The target was a viral protein containing a DUF7352 domain, and the binder was a minibinder of 89 residues.

Target sequence: MKTIHRFPLRFIGDTELDLPKSAQVLSLTLHPNGQSMLYCVVDEGDTNKRKVTVRGIMTGEGFELEELGRVPFFLGTLNSLDGFVSHFFITEDTKFHIKRIDHV

Starting binder sequence: NELIEFKASLIDDSLSEEDQRIVKMLIYLVYQDVTVFKVEKEDIEEVVDDIYRHIVRAYMRDNPKLAEYLEKNRKEIEAFFKEYSEKNQ

Co-folded model of the target and the binder:
Amino acid sequence: MKTIHRFPLRFIGDTELDLPKSAQVLSLTLHPNGQSMLYCVVDEGDTNKRKVTVRGIMTGEGFELEELGRVPFFLGTLNSLDGFVSHFFITEDTKFHIKRIDHV
Amino acid sequence: NELIEFKASLIDDSLSEEDQRIVKMLIYLVYQDVTVFKVEKEDIEEVVDDIYRHIVRAYMRDNPKLAEYLEKNRKEIEAFFKEYSEKNQ
């Protein structure tokens, strides 16, 4: 059986997450309280975890492309309540890959 | 309440409205690290430094007045959040 979990993200910089191995990206959105959230579909009772790093990069901020890993995974763009903009990527470790829910 | 009073004491009207928004964002980002991501007192200086660097890269290339303002007030921001962390963790 599937369920949906959410994981808070730093608006800029790196957030390290322990995601269930079953996790598939559903959406990226701003909670009404201003907190950036990653929503994933997961298997209920999945206790197997993997480490995933999510990086928020603000519009206008310089960065090196290789910082995003070998195969960068763009999650989406959020506007803060005060109108600042951040763009979120999974910075891949060498062996981990996460999928979006809307394909197969 | 305590965070609201700190923001009011730190942010003065010599800054433009846009610059005040940027300072408020910096303070909120440190607050988020302390309250949501549970950054400990001993790491707060590193957190403030990291957030400051991101904001400089994004918003302050041609704004030396804001950069000077933030650098001047950096220790006060660090001190507030060290005390805040002790009370709330």

Everything said here about structure or binding is a computational inference; none of it was observed in an experiment.

Trial 1 applied the substitutions M25L, K38G and E78I to the starting design. Predicted affinity was essentially unchanged, and the starting design remained the running best. Position 25, on the binder's helix 2, lay against M58 and F84 of the target, and leucine kept both contacts. This probably reflects the similar size and nonpolar character of the two side chains. K38, in a loop, and E78, on helix 4, had no steady contact with the target before or after the change.

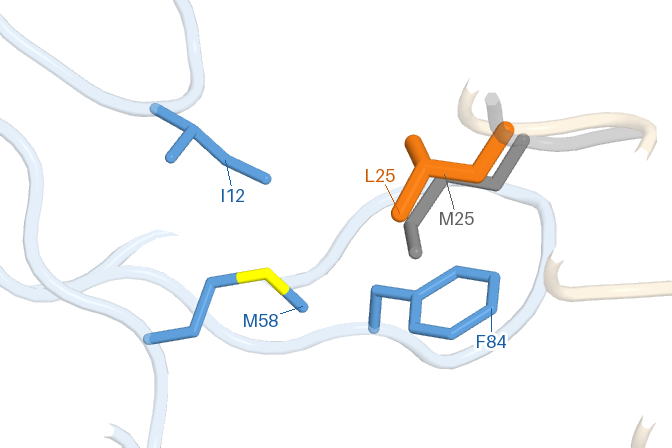
Close-up of M25L (old side chain gray, new one orange, target residues blue), with target residues I12, M58 and F84 drawn. Throughout, dashed lines are the polar contacts of just the one model drawn; some don't hold up in repeat predictions, and the text doesn't count them.

Trial 2 combined M25L with D33E, both on helix 2. Predicted affinity rose, and both substitutions were carried forward. L25 again rested against target M58 and F84. At position 33, aspartate had formed a salt bridge with target R10; glutamate kept that salt bridge and also packed against the arginine. The longer acidic side chain may simply have covered more of R10 while keeping its negative charge. The trial did not separate the two substitutions, although M25L had also been part of the neutral first set.

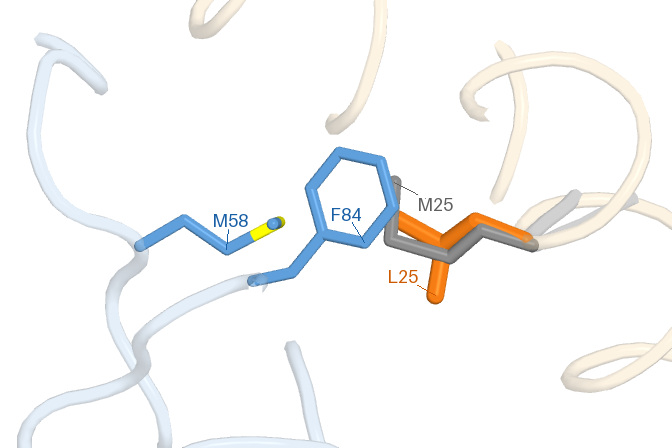
Close-up of M25L, with target residues M58 and F84 drawn.

Trial 3 introduced K24R on helix 2 together with R57S and Y59V on helix 3. The new design was superior by the score, and all three substitutions joined the running best. K24 had made no steady contact, whereas R24 formed a salt bridge with target D82, an attraction between opposite charges. R57 gave up its salt bridge with target E61, and S57 instead made a hydrogen bond to the backbone of target G62. Y59 had packed on target M58 and F84; the smaller V59 kept only F84. Nearby, the binder's Y28 gained packing against target G34. The gain belongs to the set, since no single change was isolated.

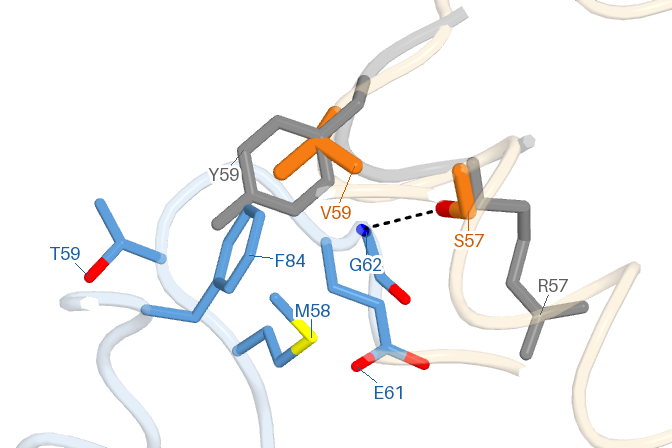
Close-up of Y59V and R57S, with target residues M58, T59, E61, G62 and F84 drawn.

Trial 4 tested L25F and E33V on helix 2 with I51V on helix 3. Predicted affinity fell sharply, and the running best was retained. The model could not place this variant reliably, so its new contacts cannot be read. Before the change, L25 packed on target M58 and F84, E33 paired with target R10, and I51 only grazed target I12. Losing the negative charge opposite R10 is a plausible contributor, but the larger ring at position 25 may have mattered too.

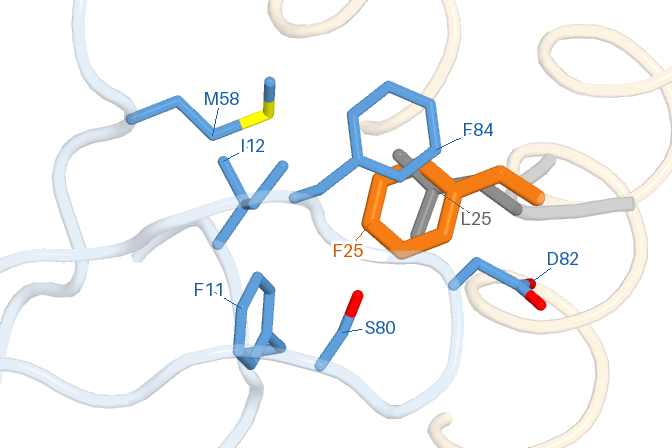
Close-up of L25F, with target residues F11, I12, M58, S80, D82 and F84 drawn.

Trial 5 paired D50T with A58G, both on helix 3. This was expected to hurt binding, and neither substitution was kept. A58 had packed on target M58 and E61; glycine, with no side chain beyond hydrogen, made only slight contact with target T59, G60 and E61. V59 picked up target M58, but the hydrogen bond from S57 to the backbone of G62 disappeared. The lost methyl group at position 58 probably left a less well-filled contact. Position 50 had no steady contact in either version.

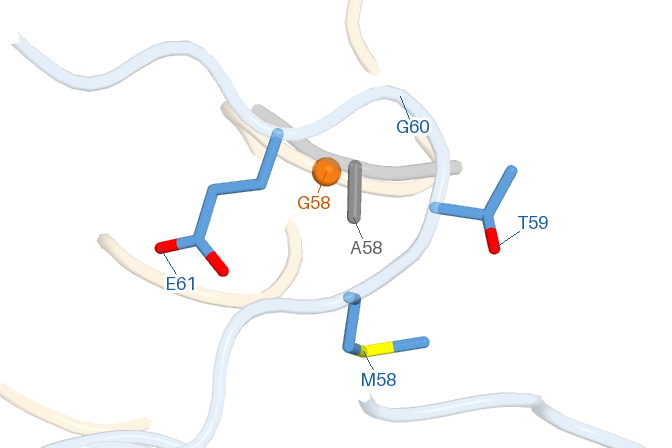
Close-up of A58G, with target residues M58, T59, G60 and E61 drawn.

Trial 6 brought together R24Q on helix 2 and A58Y and V59I on helix 3. Predicted affinity decreased, leaving the running best in place. Q24 no longer had the charge needed for the salt bridge with target D82. Y58 packed on target M58 and F84 but lost E61, while I59 lost the F84 contact that V59 had made. One reading is that the bulky tyrosine took over space on F84 that its neighbor had used, although the three changes cannot be separated.

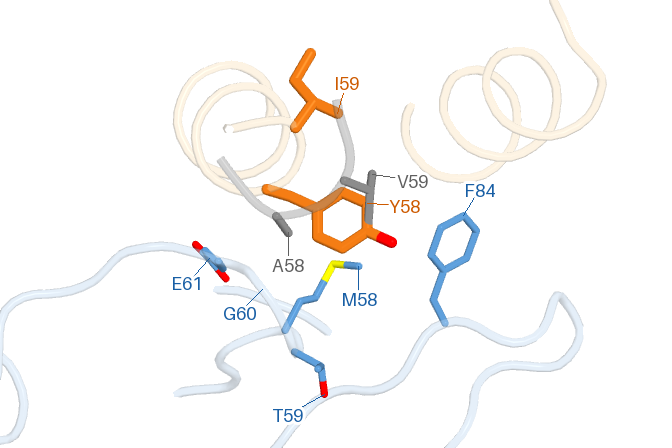
Close-up of A58Y and V59I, with target residues M58, T59, G60, E61 and F84 drawn.

Trial 7 put R21E and F37L together on helix 2. The result was a large predicted loss, and the running best did not change. R21 had made a hydrogen bond to the backbone of target D82 and packed on target F84, while F37 had packed on target P8, L9 and R10. The variant had no dependable modelled pose, so replacement contacts cannot be described. An acidic side chain near the acidic D82 was probably unfavorable, and leucine offers less surface than phenylalanine; their separate shares are unknown.

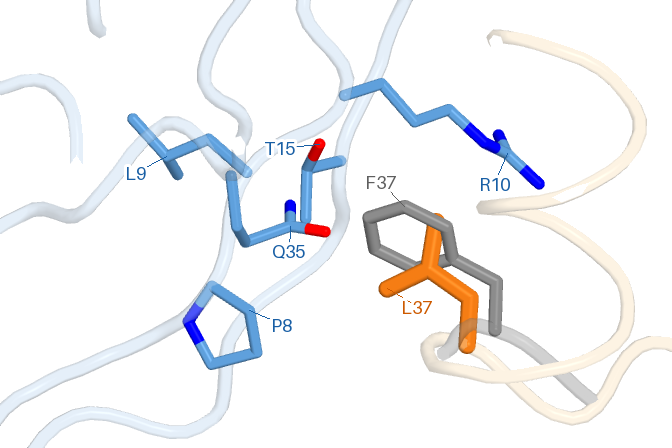
Close-up of F37L, with target residues P8, L9, R10, T15 and Q35 drawn.

Trial 8 changed three helix 3 positions: D43E, E46D and A58I. The variant was inferior by the score and was set aside. I58 still packed on target M58 and E61, as A58 had, but contacts around it were lost: H54 with E61, S57 with the backbone of G62, and V59 with F84. The larger isoleucine may have crowded these neighbors. Positions 43 and 46 had no steady target contact in either version.

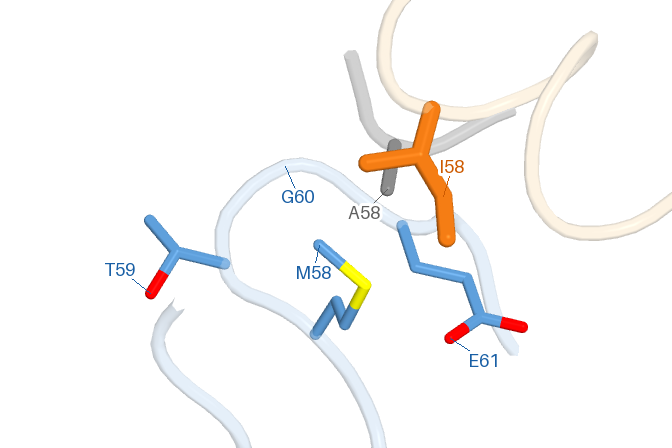
Close-up of A58I, with target residues M58, T59, G60 and E61 drawn.

Trial 9 joined R24N on helix 2 to A58K on helix 3. Predicted affinity dropped by a large margin, and the running best stood. K58 did gain a salt bridge with target E61 and a hydrogen bond to the backbone of target G62, but it lost the packing on M58. The same three neighboring contacts as in trial 8 were missing, and N24 only brushed D82 where R24 had formed a salt bridge. The new charge pairing apparently did not make up for these losses, though the contacts alone do not account for the size of the drop.

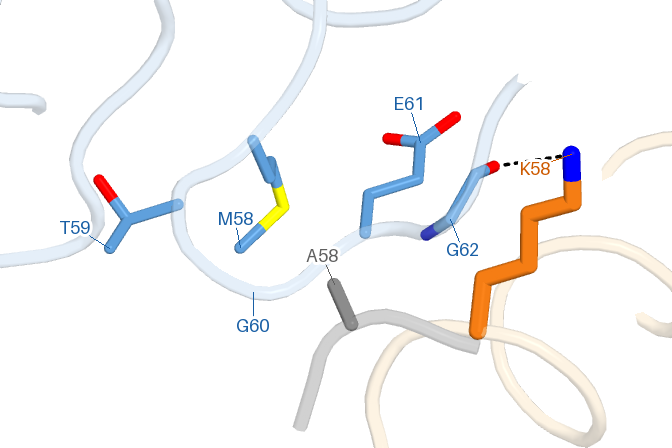
Close-up of A58K, with target residues M58, T59, G60, E61 and G62 drawn.

Trial 10 made the substitutions I4E on helix 1, A67Q on helix 4 and Q89N in the loop at the chain's end. A predicted gain followed, and all three were carried forward. None of these positions touched the target steadily before or after the change, so the interface contacts do not explain the improvement.

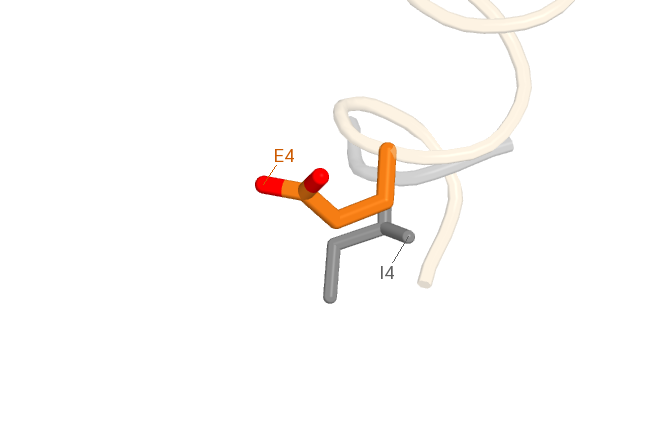
Close-up of I4E, where no target residue is close enough to be drawn.

Trial 11 tried I55L on helix 3 and K75G on helix 4. The score was level with that of the running best, which was kept. I55 had only lightly touched target I12, and L55 packed against it. The two side chains are alike in size and polarity, which may be why so little changed. Position 75 stayed clear of the target.

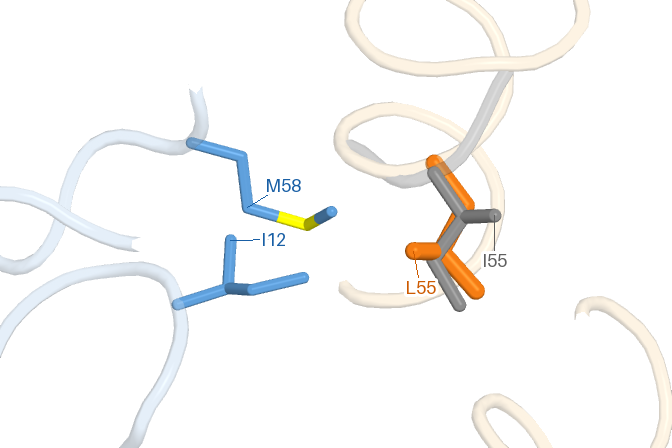
Close-up of I55L, with target residues I12 and M58 drawn.

Trial 12 comprised N1S, V39I and K65E. Predicted affinity held steady, so none of them was adopted. V39, in a loop, had no steady contact, and the slightly larger I39 just reached target R10. Positions 1, in a loop, and 65, on helix 4, made no steady contact in either form, which fits the flat result.

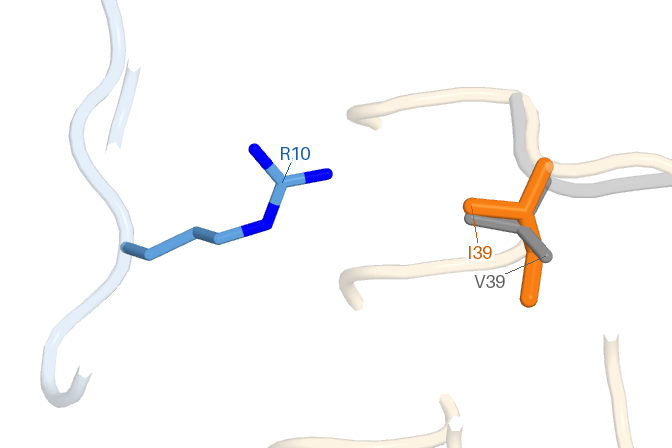
Close-up of V39I, with target residue R10 drawn.

Trial 13 reversed two charges on helix 2, with R21E and E33K. Predicted affinity fell steeply, and the running best was unchanged. R21 had contacted target D82 and F84, and E33 had paired with target R10. No trustworthy pose was available for the variant, but the likely problem is repulsion: E21 would face the acidic D82, and K33 the basic R10.

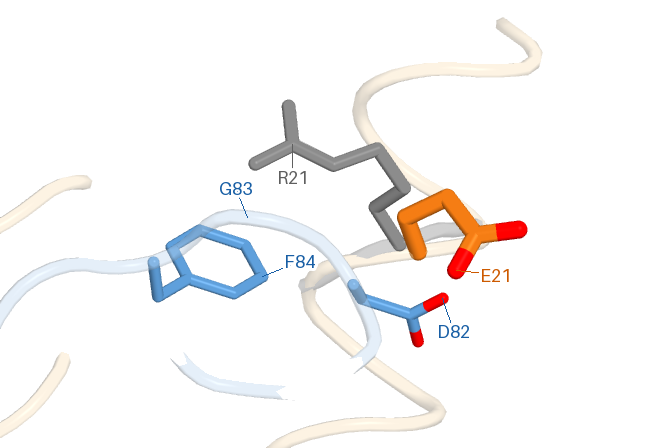
Close-up of R21E, laid onto the earlier design's pose, with target residues D82, G83 and F84 drawn.

Trial 14 set I22M and Q32N on helix 2 alongside R53Y on helix 3. The combination was expected to hurt, and it was not kept. M22 still packed on target F84. N32, shorter than glutamine, only brushed target Q35 and lost its hydrogen bond, while Y53 exchanged a light touch on D102 for one on R100. Y28's hydrogen bond moved from the backbone of N33 to that of G34, its packing on G34 was lost, and so was S57's bond to G62. The shorter side chain at position 32 may have contributed.

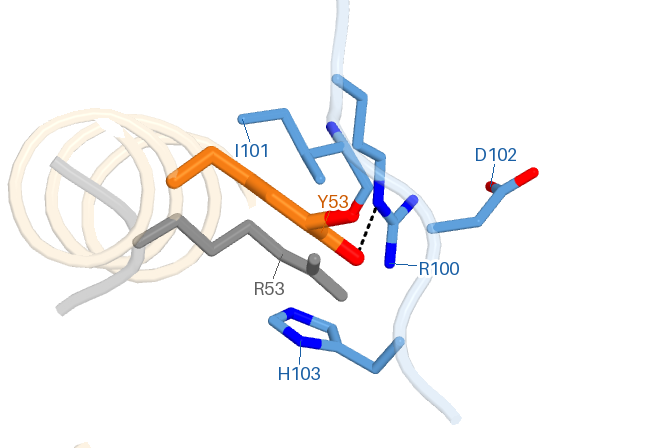
Close-up of R53Y, with target residues R100, I101, D102 and H103 drawn.

Trial 15 tested K7A on helix 1 with K65E and A79G on helix 4. Predicted affinity barely moved, and the running best was kept. All three positions were away from the target in both versions, so a neutral result is unsurprising.

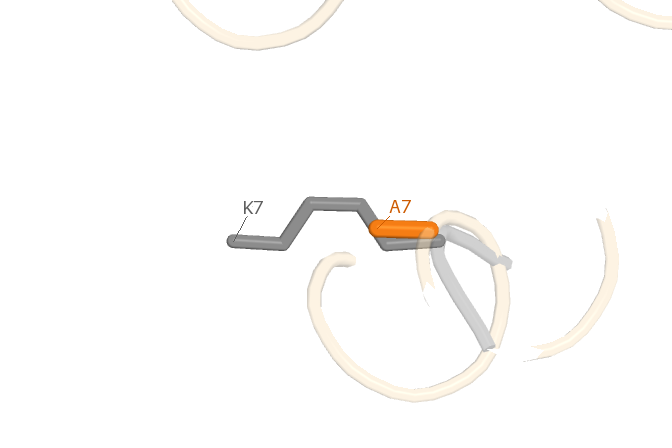
Close-up of K7A, where no target residue is close enough to be drawn.

Trial 16 combined R24K and Y28E on helix 2 with H54L on helix 3. It was inferior by the score, and the running best remained. K24 formed no salt bridge with D82, and E28 lost Y28's contacts with target N33 and G34. L54 packed on target I12 and I101 but gave up H54's packing and hydrogen bond with E61. Hydrogen bonds from Q32 to Q35 and from S57 to G62 also vanished. A nonpolar side chain cannot replace histidine's polar contact with E61, which may be part of the cost.

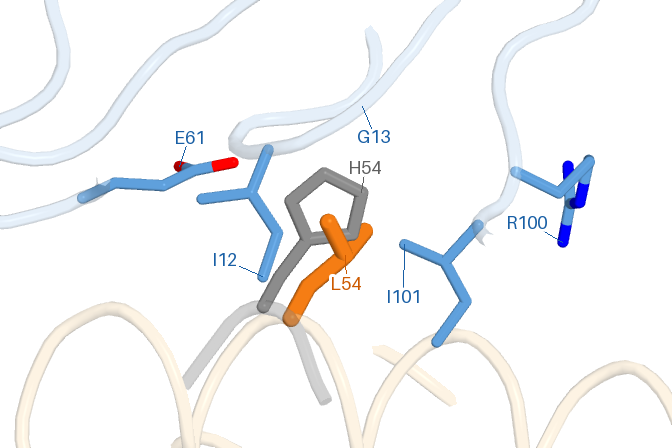
Close-up of H54L, with target residues I12, G13, E61, R100 and I101 drawn.

Trial 17 made the substitutions R21W and Y28V on helix 2 and D49Y on helix 3. Predicted affinity declined, and nothing was carried forward. W21 packed on target D82 and F84 but no longer made R21's hydrogen bond to the D82 backbone. V28 lost contact with N33 and G34, and the R24–D82 salt bridge and Q32–Q35 hydrogen bond were also gone. Valine was probably too small to replace the tyrosine ring. Y49, like D49, made no steady contact.

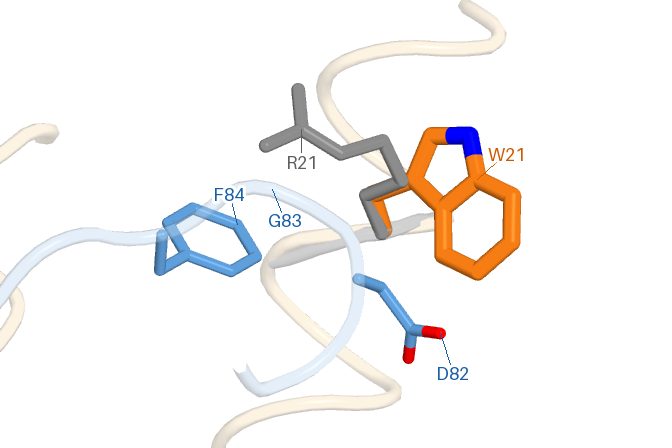
Close-up of R21W, with target residues D82, G83 and F84 drawn.

Trial 18 tested R24L and Y28F on helix 2 with D50E on helix 3. The score showed no meaningful change, so the running best was retained. L24 only brushed D82, and F28 lost the hydrogen bond to the N33 backbone but still packed on G34. E50 lost the packing on target R100 that D50 had in the running best. Keeping an aromatic ring at position 28 may have limited the damage.

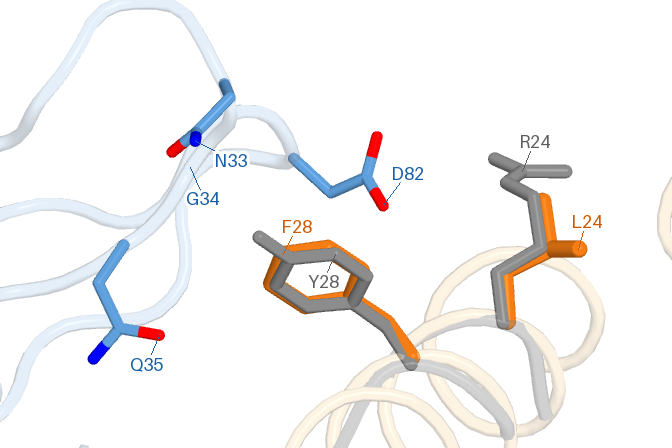
Close-up of Y28F and R24L, with target residues N33, G34, Q35 and D82 drawn.

The best design overall was therefore the one reached in trial 10. It carried M25L, D33E, K24R, R57S, Y59V, I4E, A67Q and Q89N, and its predicted affinity was far higher than that of the starting design.

Final binder sequence: NELEEFKASLIDDSLSEEDQRIVRLLIYLVYQEVTVFKVEKEDIEEVVDDIYRHIVSAVMRDNPKLQEYLEKNRKEIEAFFKEYSEKNN

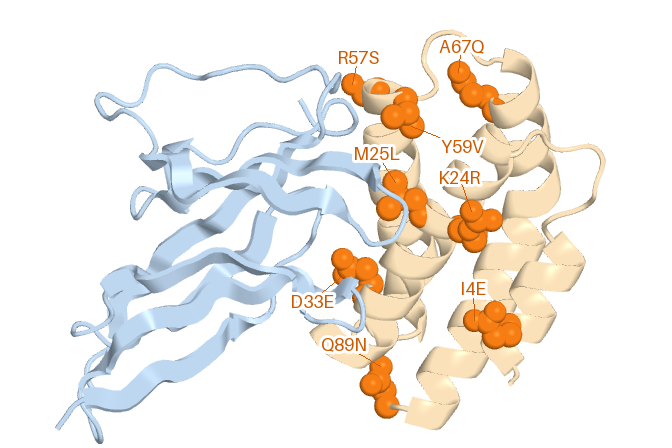
The whole final complex, with the target pale blue, the binder pale orange and the side chains that differ from the start shown as orange spheres.

The predictions favor a binder that covers this target with helices 2 and 3. On helix 2, position 33 suits an acidic side chain facing R10, with glutamate preferred in the set that improved; valine and lysine there both appeared in sets with large losses. Position 21 suits arginine beside D82 and F84, and glutamate is best avoided. Position 25 suits a mid-sized nonpolar side chain against M58 and F84, while phenylalanine is doubtful. Position 28 appears to want an aromatic ring near G34, as valine and glutamate came with losses. F37 covers P8, L9 and R10, but its value was never isolated.

On helix 3, position 58 favors alanine: glycine, isoleucine, tyrosine and lysine all came in weaker sets, although never alone. H54 offers E61 a polar partner, S57 reaches the G62 backbone, and V59 packs on F84; these are reasonable choices to keep, not proven requirements. The salt bridge from R24 to D82 looks less essential, since a set containing leucine there held level. Away from the interface, many changes were neutral, yet one such set improved the prediction for reasons the contacts do not reveal.